A binder for this site faced a surface with few obvious handholds. The target, an invasion protein from Hyphomicrobiales, offered a strand lined with small, mostly polar side chains, interrupted by one tyrosine. Beside it lay a small greasy patch, a lysine that could attract negative charge, and the end of a helix running into a positively charged loop. Such a surface asks for several things at once: backbone pairing along the strand, nonpolar contact where the patch allows it, and polar or charged partners elsewhere. All the structures and binding effects described here are computed estimates, and only experiments could confirm them.

Target sequence: MTMSRALIALALISAPMTSALAQTPQRTTASYDDWTVRCEVNDTTKTCEMAQAMQIKGQAQPVTQIAIGRQSSKDPMKIVFQVPINVWLPTGAKLVADDKDPGIVGVYRRCLPGACIADIEIKDDVIKKLRGLTDNGKLQFKDAALQDIAIPVSFKGFGQAYDAMTKP

Starting binder sequence: NKYADIVIELYKEYQELLDKANSKSKKEFKKARKEFKKIAKKRGFKVEFLDDEGNFYLFTPDGGKYTYDPNQ

Co-folded model of the target and the binder:
Amino acid sequence: MTMSRALIALALISAPMTSALAQTPQRTTASYDDWTVRCEVNDTTKTCEMAQAMQIKGQAQPVTQIAIGRQSSKDPMKIVFQVPINVWLPTGAKLVADDKDPGIVGVYRRCLPGACIADIEIKDDVIKKLRGLTDNGKLQFKDAALQDIAIPVSFKGFGQAYDAMTKP
Amino acid sequence: NKYADIVIELYKEYQELLDKANSKSKKEFKKARKEFKKIAKKRGFKVEFLDDEGNFYLFTPDGGKYTYDPNQ
Repeated sequence: MTMSRALIALALISAPMTSALAQTPQRTTASYDDWTVRCEVNDTTKTCEMAQAMQIKGQAQPVTQIAIGRQSSKDPMKIVFQVPINVWLPTGAKLVADDKDPGIVGVYRRCLPGACIADIEIKDDVIKKLRGLTDNGKLQFKDAALQDIAIPVSFKGFGQAYDAMTKP
Repeated sequence: NKYADIVIELYKEYQELLDKANSKSKKEFKKARKEFKKIAKKRGFKVEFLDDEGNFYLFTPDGGKYTYDPNQ
């Protein structure tokens, strides 16, 4: 099996030439209400994540995304916040369930040309809390001018997506 | 993921059915799609074809909606 050791470069070569009739799909995408589960499957591994993309006013495509996943069942579960560039770094990005919730604070790790990425490990008690939510939460961060930004986050379908992502 | 492996197998079976069908025959194409719906149903999945270009949804028993994109 050369594809798993096929240098990641082979995936780079196949993009425009790939036709549906020429290759077996190795990626799956499923929606569970407002959450999407994406899996990549090869002969030896199956890696899945769940995500929700949020629109930003005036943008043609979503720049803001929340993703949850892990590299393998032995790795810690992480929540990843993708936010716009030009953000205030010291206070991170935060997901709150409601206005009384201290929240889940991601630490910024890097900024790319189109987004900044924050993350933090989350444990099962956090997942259990999020699974029980019926109302929207918020993704909160500050822009570079220290303006508070809050974007609604839906938990509709969260538990089903998480189960689909994690169950063998 | 409980369903990802099954979905990938179903995608392969769909492609095999299409490969056997004469690509210029509407009758054979429709027959392949009907057979695929039967195969998926036996696995507990519902199929909703979106167009004549090979796009469809698979609906899982747990409420998931999988999208087949032949260009992935």

The starting binder was a minibinder of 72 residues. In its modelled complex, binder Asn1 held target Lys46, Ala164 and Lys167 through hydrogen bonds and also packed on Cys39. Binder Asp5 formed a salt bridge with target Lys46, while binder Ile8 packed on target Thr28 and Val41. Farther along, binder Asp62 bonded to target Tyr32, binder Lys65 paired backbone to backbone with target Ser31, and binder Tyr66 lay over target Thr28, Thr29 and Ala30. Each variant below was compared with the parent sequence, meaning the best design so far.

The first variant carried Phe29Gln, in the binder's second helix. Predicted binding was improved, and the edit was carried forward. Neither side chain had a steady contact with the target, and binder Tyr66 even lost its packing on target Thr29. The gain was therefore not explained by the interface; a polar side chain may simply have suited this position better than a large nonpolar one.

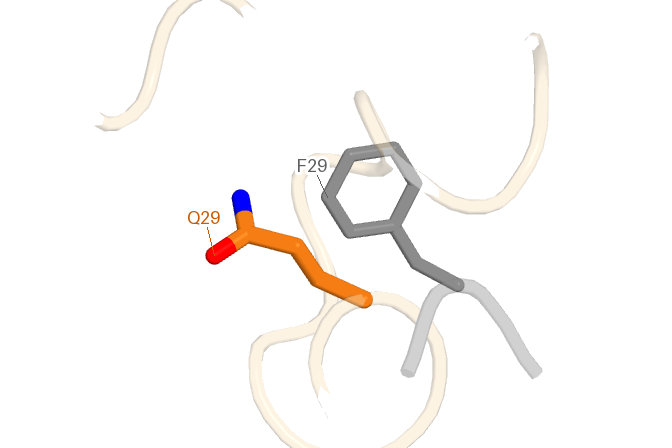
Close-up of Phe29Gln, with the old side chain gray and the new one orange; target residues are blue in these views, but none is close enough to be drawn here. Here and below, any dashes link polar atoms that lie close in one sampled model; only those that persist from model to model count as bonds in the text.

Next came Phe56Lys, in the binder's second strand. The variant ranked far worse, so the parent sequence stayed as it was. Phe56 had made no steady contact with the target, and with lysine there the model no longer placed the binder with confidence. Nothing in the parent's contacts accounted for so large a loss.

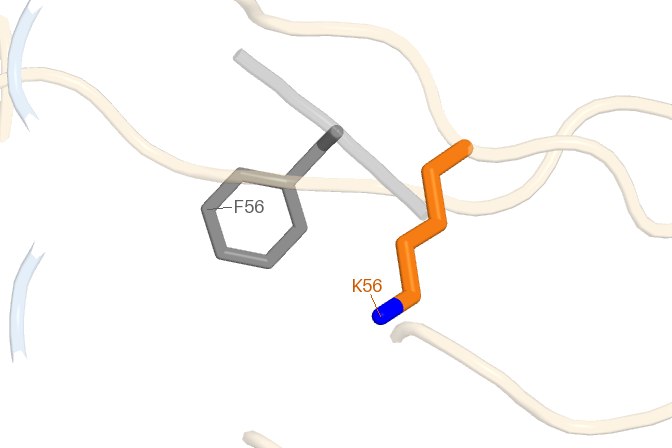
Close-up of Phe56Lys, with the variant laid onto the earlier design's pose and no target residue close enough to be drawn.

Another variant combined Asn1Asp in the opening loop, Tyr14Lys in the first helix and Gly64Lys in the third strand. Predicted binding was much weaker, and none of the edits was kept. Before the change, binder Asn1 bonded to target Lys46 and Lys167 and packed on Ala164, Tyr14 had no steady contact, and Gly64 only grazed target Ser31 and Tyr32. No reliable placement emerged afterwards. Adding a negative charge at one site and positive charges at two others may have upset the fit, but the edits could not be separated.

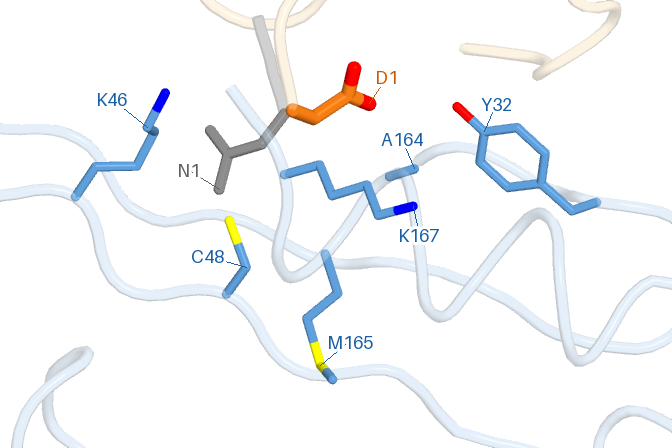
Close-up of Asn1Asp, with the variant laid onto the earlier design's pose, near target Tyr32, Lys46, Cys48, Ala164, Met165 and Lys167.

Lys65Gln then tested the third strand, where the binder ran alongside target Ser31. The predicted effect was strongly negative, and Lys65 was retained. The backbone pairing with Ser31 survived, but the side chain's packing on that serine was lost, while binder Ala4 gained packing on target Thr28. Backbone pairing alone was evidently not enough to preserve the ranking, though the contacts gave no full reason for the size of the drop.

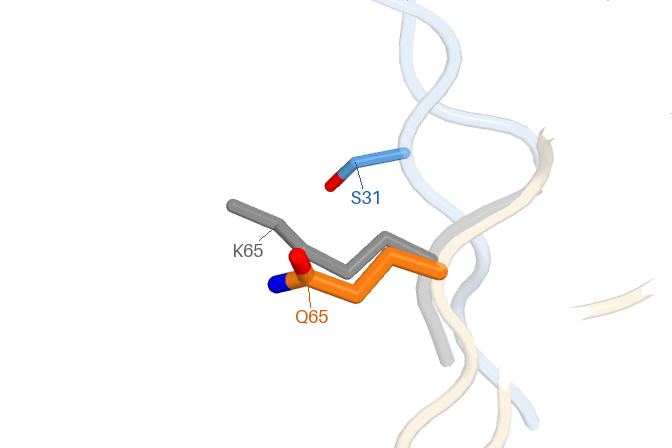
Close-up of Lys65Gln beside target Ser31.

Three edits were joined in Asp5Asn + Lys12Arg + Asp62Pro, two in the first helix and one in a loop. This variant ranked far worse and was set aside. In the parent sequence, binder Asp5 formed a salt bridge with target Lys46, Lys12 packed on target Gln26, and Asp62 bonded to and packed on target Tyr32. The variant had no dependable pose. Asparagine is uncharged and could not replace the salt bridge, which may have contributed, but the blame could not be divided among the three.

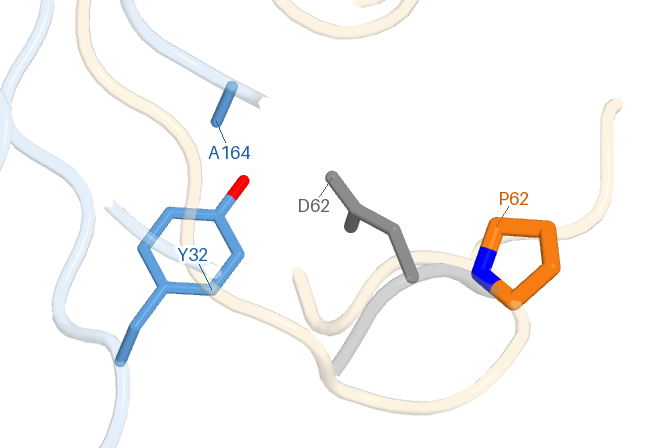
Close-up of Asp62Pro, with the variant laid onto the earlier design's pose, near target Tyr32 and Ala164.

Phe59Asn changed a residue of the binder's second strand. Predicted binding was far stronger, and asparagine at 59 joined the parent sequence alongside Gln29. Neither Phe59 nor Asn59 had a steady contact with the target. Elsewhere, binder Ala4 and Val7 gained packing on target Thr28, and binder Tyr66 exchanged its packing on Thr28 for a hydrogen bond to target Tyr32. The benefit appeared to be indirect, perhaps because a polar side chain suited this position better than an aromatic one.

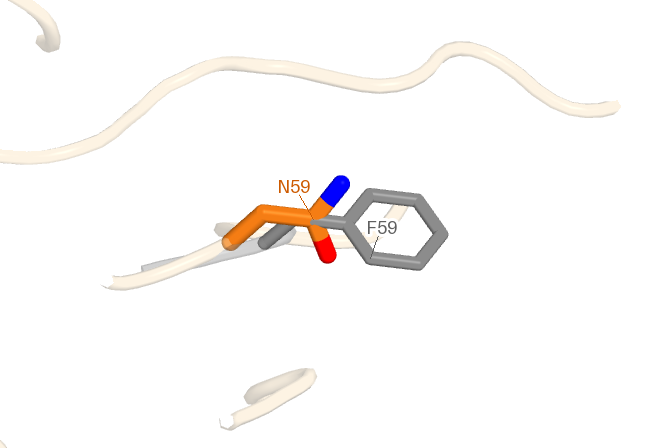
Close-up of Phe59Asn, with no target residue close enough to be drawn.

With that new background in place, Phe56Lys was tried again. This time predicted binding was essentially unchanged, and the parent sequence kept Phe56. Position 56 still had no steady target contact. Binder Tyr68 gained packing on target Arg27 and Thr28, while Val7 lost its packing on Thr28 and Asp69 lost its backbone pairing with Arg27. These gains and losses may have offset one another. The same edit had been very costly before, so its effect depended on the rest of the sequence.

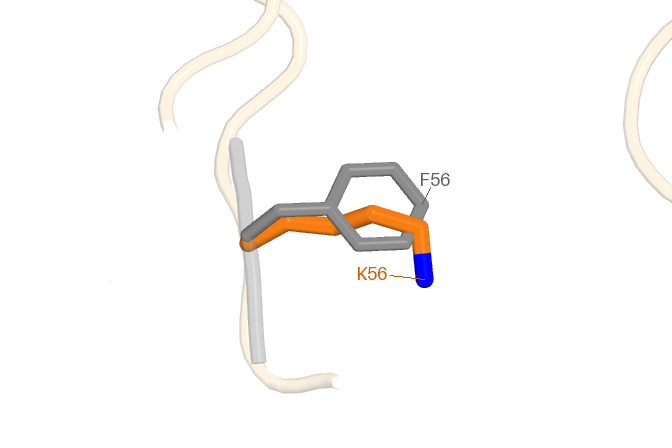
Close-up of Phe56Lys in the newer parent sequence, with no target residue close enough to be drawn.

Lys65Arg returned to the strand facing target Ser31, this time keeping the positive charge. The variant ranked worse, so lysine stayed. The backbone pairing with Ser31 was again preserved, and no other contact change was recorded. Charge and pairing together were therefore insufficient to match lysine, and the contacts did not show why.

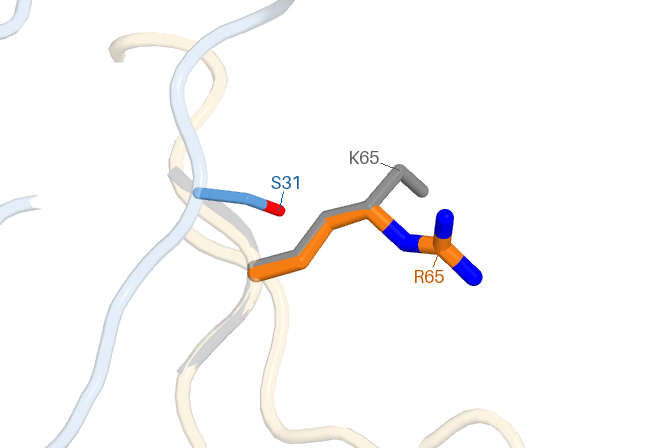
Close-up of Lys65Arg beside target Ser31.

Asp62Thr altered the loop residue that faced target Tyr32. Predicted binding was greatly reduced, and Asp62 was kept. The aspartate had bonded to Tyr32 and packed on it; threonine made only slight contact with Tyr32 and Gln160. Binder Tyr66 also lost its bond to and packing on Tyr32, and Asn1 lost packing on target Cys39, although Tyr68 gained packing on Arg27. Threonine is smaller and uncharged, so it was probably a poor substitute for the aspartate's hold on the tyrosine.

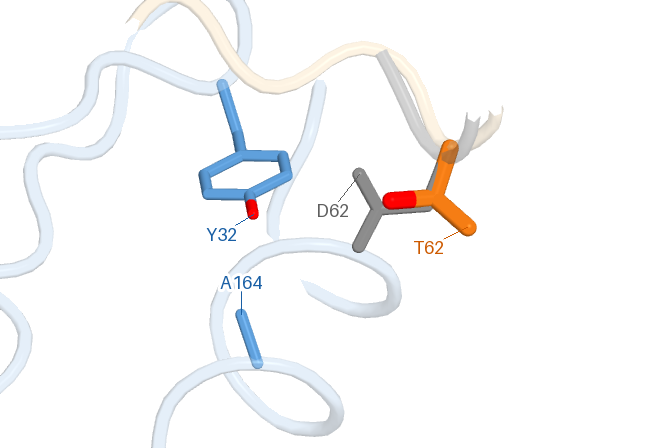
Close-up of Asp62Thr near target Tyr32 and Ala164.

Asn59Pro placed proline in the binder's second strand. It ranked far worse, leaving Asn59 in the parent sequence. There was no steady target contact to lose at this position, yet confidence in the binder's placement disappeared. Proline lacks the backbone hydrogen that strands use for pairing, so the likely damage was to the binder's own fold.

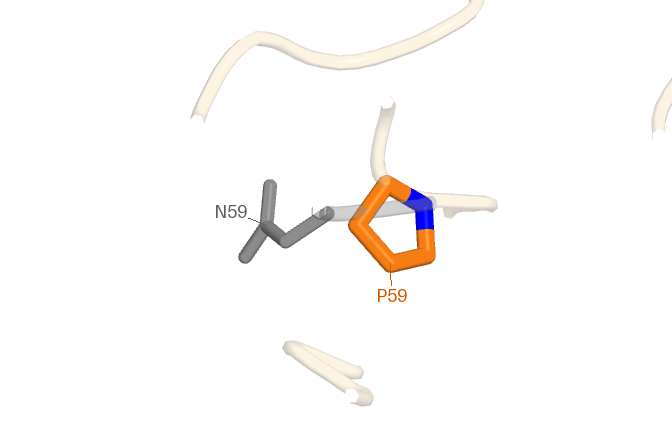
Close-up of Asn59Pro, with the variant laid onto the earlier design's pose and no target residue close enough to be drawn.

The combination Lys2Met + Ile8Trp + Lys65Tyr touched the opening loop, first helix and third strand. Its predicted effect was strongly negative, and all three original residues remained. Binder Lys2 had lightly touched target Lys167 and Pro168, Ile8 had packed on Gln26, Thr28 and Val41, and Lys65 had paired with Ser31. The variant gave no trustworthy pose. Tryptophan is much larger than isoleucine and may have crowded the patch, but no single edit could be held responsible.

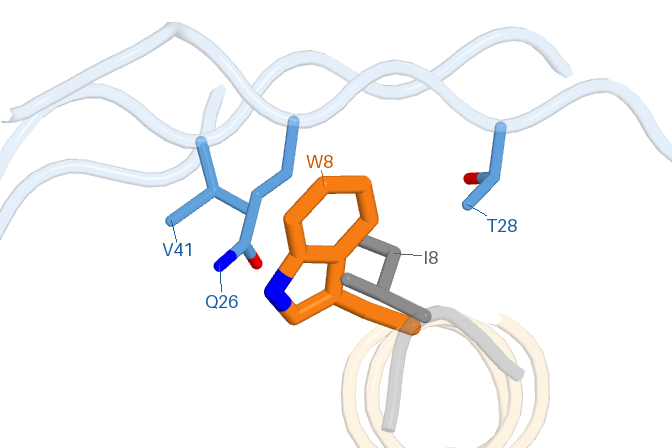
Close-up of Ile8Trp near target Gln26, Thr28 and Val41.

Asn1Met replaced the polar residue at the start of the binder. Predicted binding was much weaker, and Asn1 was retained. The asparagine had packed on target Cys39 and Ala164, its side chain had bonded to the backbone of Ala164, and its backbone had bonded to Lys46 and Lys167. Methionine kept only a faint contact with Pro168. Its nonpolar side chain could not supply the lost side-chain hydrogen bond, a plausible part of the cost.

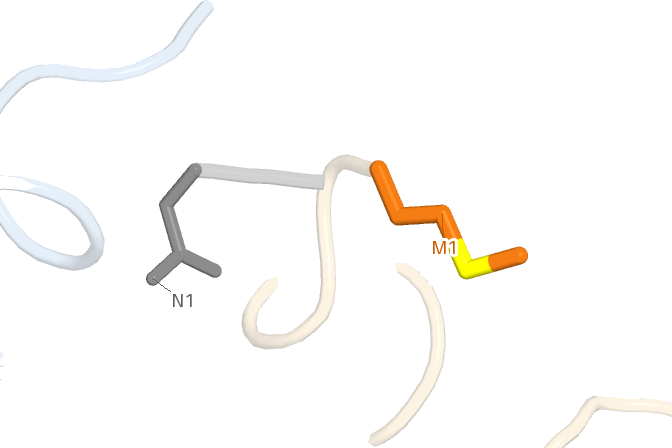
Close-up of Asn1Met, with the old binder laid onto the new pose and no target residue close enough to be drawn.

Ile8Glu put a negative charge in the first helix, over the small nonpolar patch. The variant ranked far worse, and isoleucine stayed. Glutamate still packed on target Gln26 but lost Thr28 and Val41. Binder Tyr66 gained packing on Thr28, while Asn1 lost Cys39. A charged side chain was probably a poor match for Val41, where isoleucine had offered nonpolar contact.

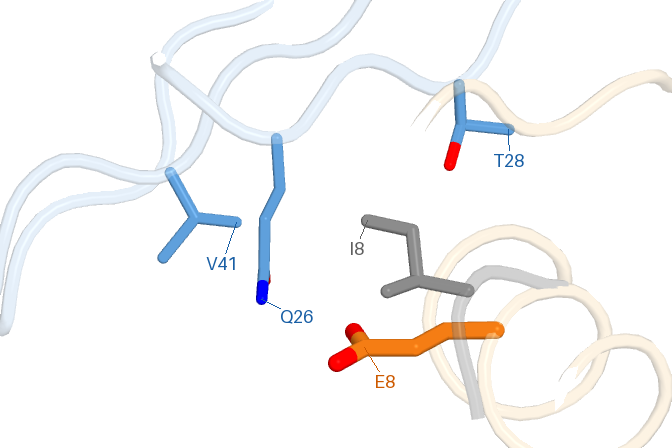
Close-up of Ile8Glu near target Gln26, Thr28 and Val41.

Lys12Val + Gly63Leu + Gly64Met added nonpolar side chains to the first helix and third strand. Predicted binding was sharply reduced, and the parent sequence was left alone. Lys12 had only brushed target Ala22 and Gln26, and both glycines had lightly touched Ser31 and Tyr32. No confident arrangement remained. The larger side chains may have been hard to fit where glycine had sat close to the target, but the contributions could not be separated.

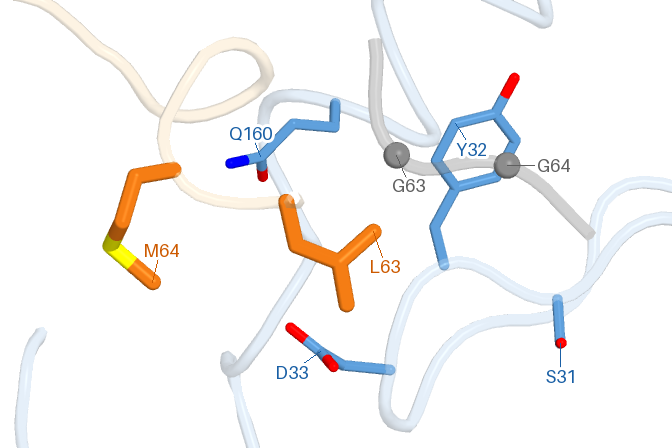
Close-up of Gly63Leu and Gly64Met, with the variant laid onto the earlier design's pose, near target Ser31, Tyr32, Asp33 and Gln160.

Asn1Asp was then examined alone. It ranked worse, though not drastically so, and Asn1 was kept. Aspartate preserved the packing on target Cys39 and Ala164 and the backbone bonds to Lys46 and Lys167. What disappeared was the side chain's hydrogen bond to the backbone of Ala164. That loss probably explained at least part of the weaker prediction.

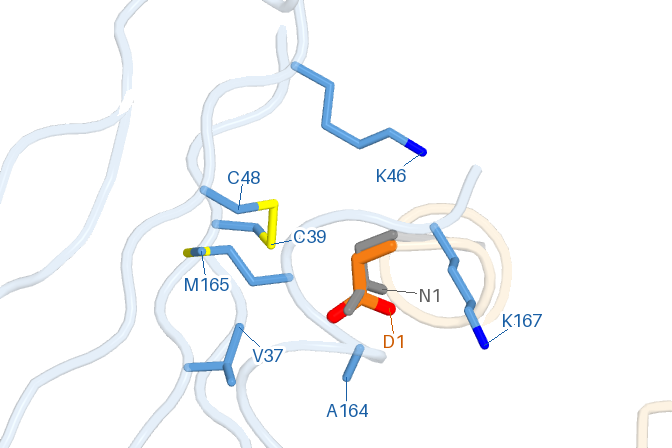
Close-up of Asn1Asp near target Val37, Cys39, Lys46, Cys48, Ala164, Met165 and Lys167.

Tyr3His exchanged one aromatic residue for a smaller, more polar one in the first helix. Predicted binding was reduced, and Tyr3 remained. Both residues touched target Tyr32 only lightly. The recorded losses lay elsewhere: Asn1 no longer packed on Cys39, Tyr66 no longer packed on Tyr32, and the side chain of Thr67 lost its bond to the backbone of Thr29. The penalty may have come through these neighbors.

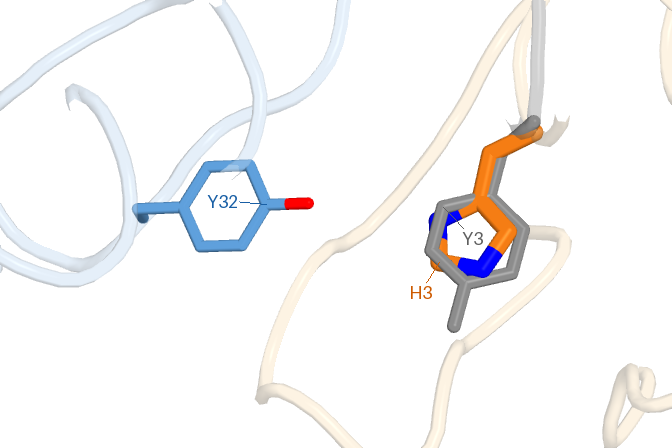
Close-up of Tyr3His near target Tyr32.

Asn1Gly + Glu53Asp + Asn59Ile combined edits in two loops and the second strand. The variant ranked far worse, so none was adopted. Glycine kept backbone bonds to target Lys46 and Lys167 and gained one with Ala164, but lost the asparagine's packing and side-chain bond. Positions 53 and 59 had no steady target contact before or after, and Thr67 lost its bond to Thr29. Glycine's missing side chain was a likely contributor, but not a proven sole cause.

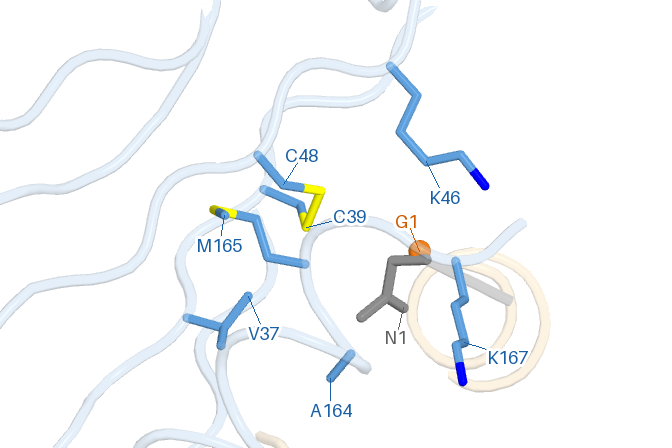
Close-up of Asn1Gly near target Val37, Cys39, Lys46, Cys48, Ala164, Met165 and Lys167.

Glu13Lys + Ser23Pro + Tyr68Leu changed the first helix, the loop after it and the third strand. Predicted binding was improved, and all three edits entered the parent sequence. Positions 13 and 23 made no steady target contact. Tyr68 had bonded to and packed on target Gln26, whereas Leu68 only skimmed Gln26, Arg27 and Thr28. Asn1 lost packing on Ala164, but Asp69 gained a hydrogen bond to Thr29. That new bond may have helped; the gain could not be assigned to any one edit.

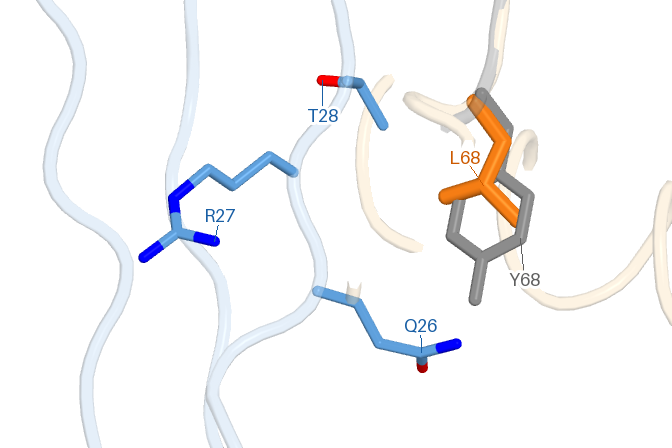
Close-up of Tyr68Leu near target Gln26, Arg27 and Thr28.

Leu68Phe restored an aromatic ring at the position just changed. The variant ranked worse, and Leu68 was kept. Phenylalanine packed more firmly on target Gln26, Arg27 and Thr28, yet binder Asp69 lost its backbone pairing with Arg27, its packing there and its bond to Thr29. The bulkier ring probably gained contact at its neighbor's expense.

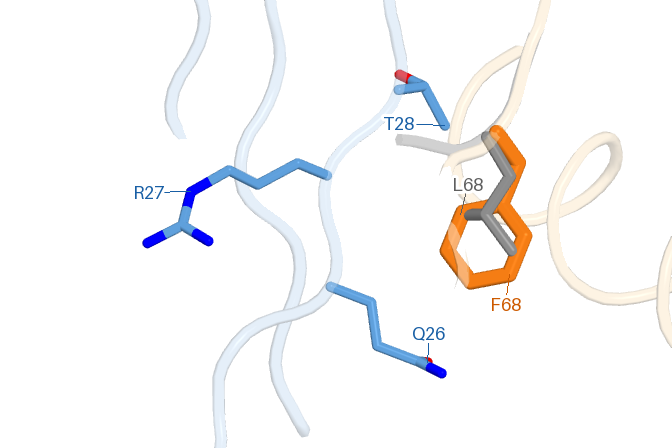
Close-up of Leu68Phe near target Gln26, Arg27 and Thr28.

The best design overall was therefore the parent sequence carrying Glu13Lys, Ser23Pro, Phe29Gln, Phe59Asn and Tyr68Leu. It ranked far better than the starting binder, with a confidently modelled interface.

Final binder sequence: NKYADIVIELYKKYQELLDKANPKSKKEQKKARKEFKKIAKKRGFKVEFLDDEGNFYLNTPDGGKYTLDPNQ

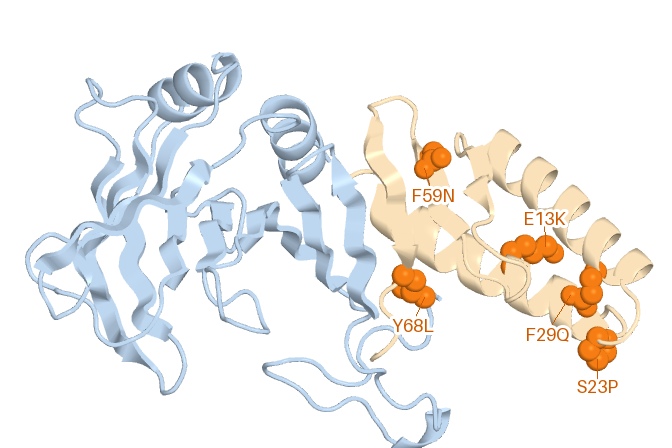
The whole final complex, with the target pale blue, the binder pale orange and the side chains that differ from the start shown as orange spheres.

For this target, the predictions favored a binder that kept asparagine at position 1, where its side chain reached the backbone of target Ala164 while its own backbone held Lys46 and Lys167. Aspartate, methionine and glycine all did worse there, though glycine was tested only in company. Position 8 called for a medium-sized nonpolar side chain against target Thr28 and Val41; glutamate was clearly disfavored, and tryptophan remained uncertain because it came with other edits. Asp5 offered a negative partner for target Lys46, but its importance was never isolated.

Along the strand, Asp62 was favored for gripping target Tyr32, and Lys65 for a place where neither glutamine nor arginine matched it, despite intact backbone pairing with Ser31. Leucine at 68 was preferred to phenylalanine, apparently leaving Asp69 free to hold Arg27 and Thr29. Away from the target, glutamine at 29 and asparagine at 59 were favored over phenylalanine, while proline at 59 was best avoided. Bulk at positions 63 and 64 also looked risky, though it was tested only in combinations. The broader lesson was to protect the polar anchors and strand pairing, keep the nonpolar contact modest, and judge a new contact by what its neighbors lose.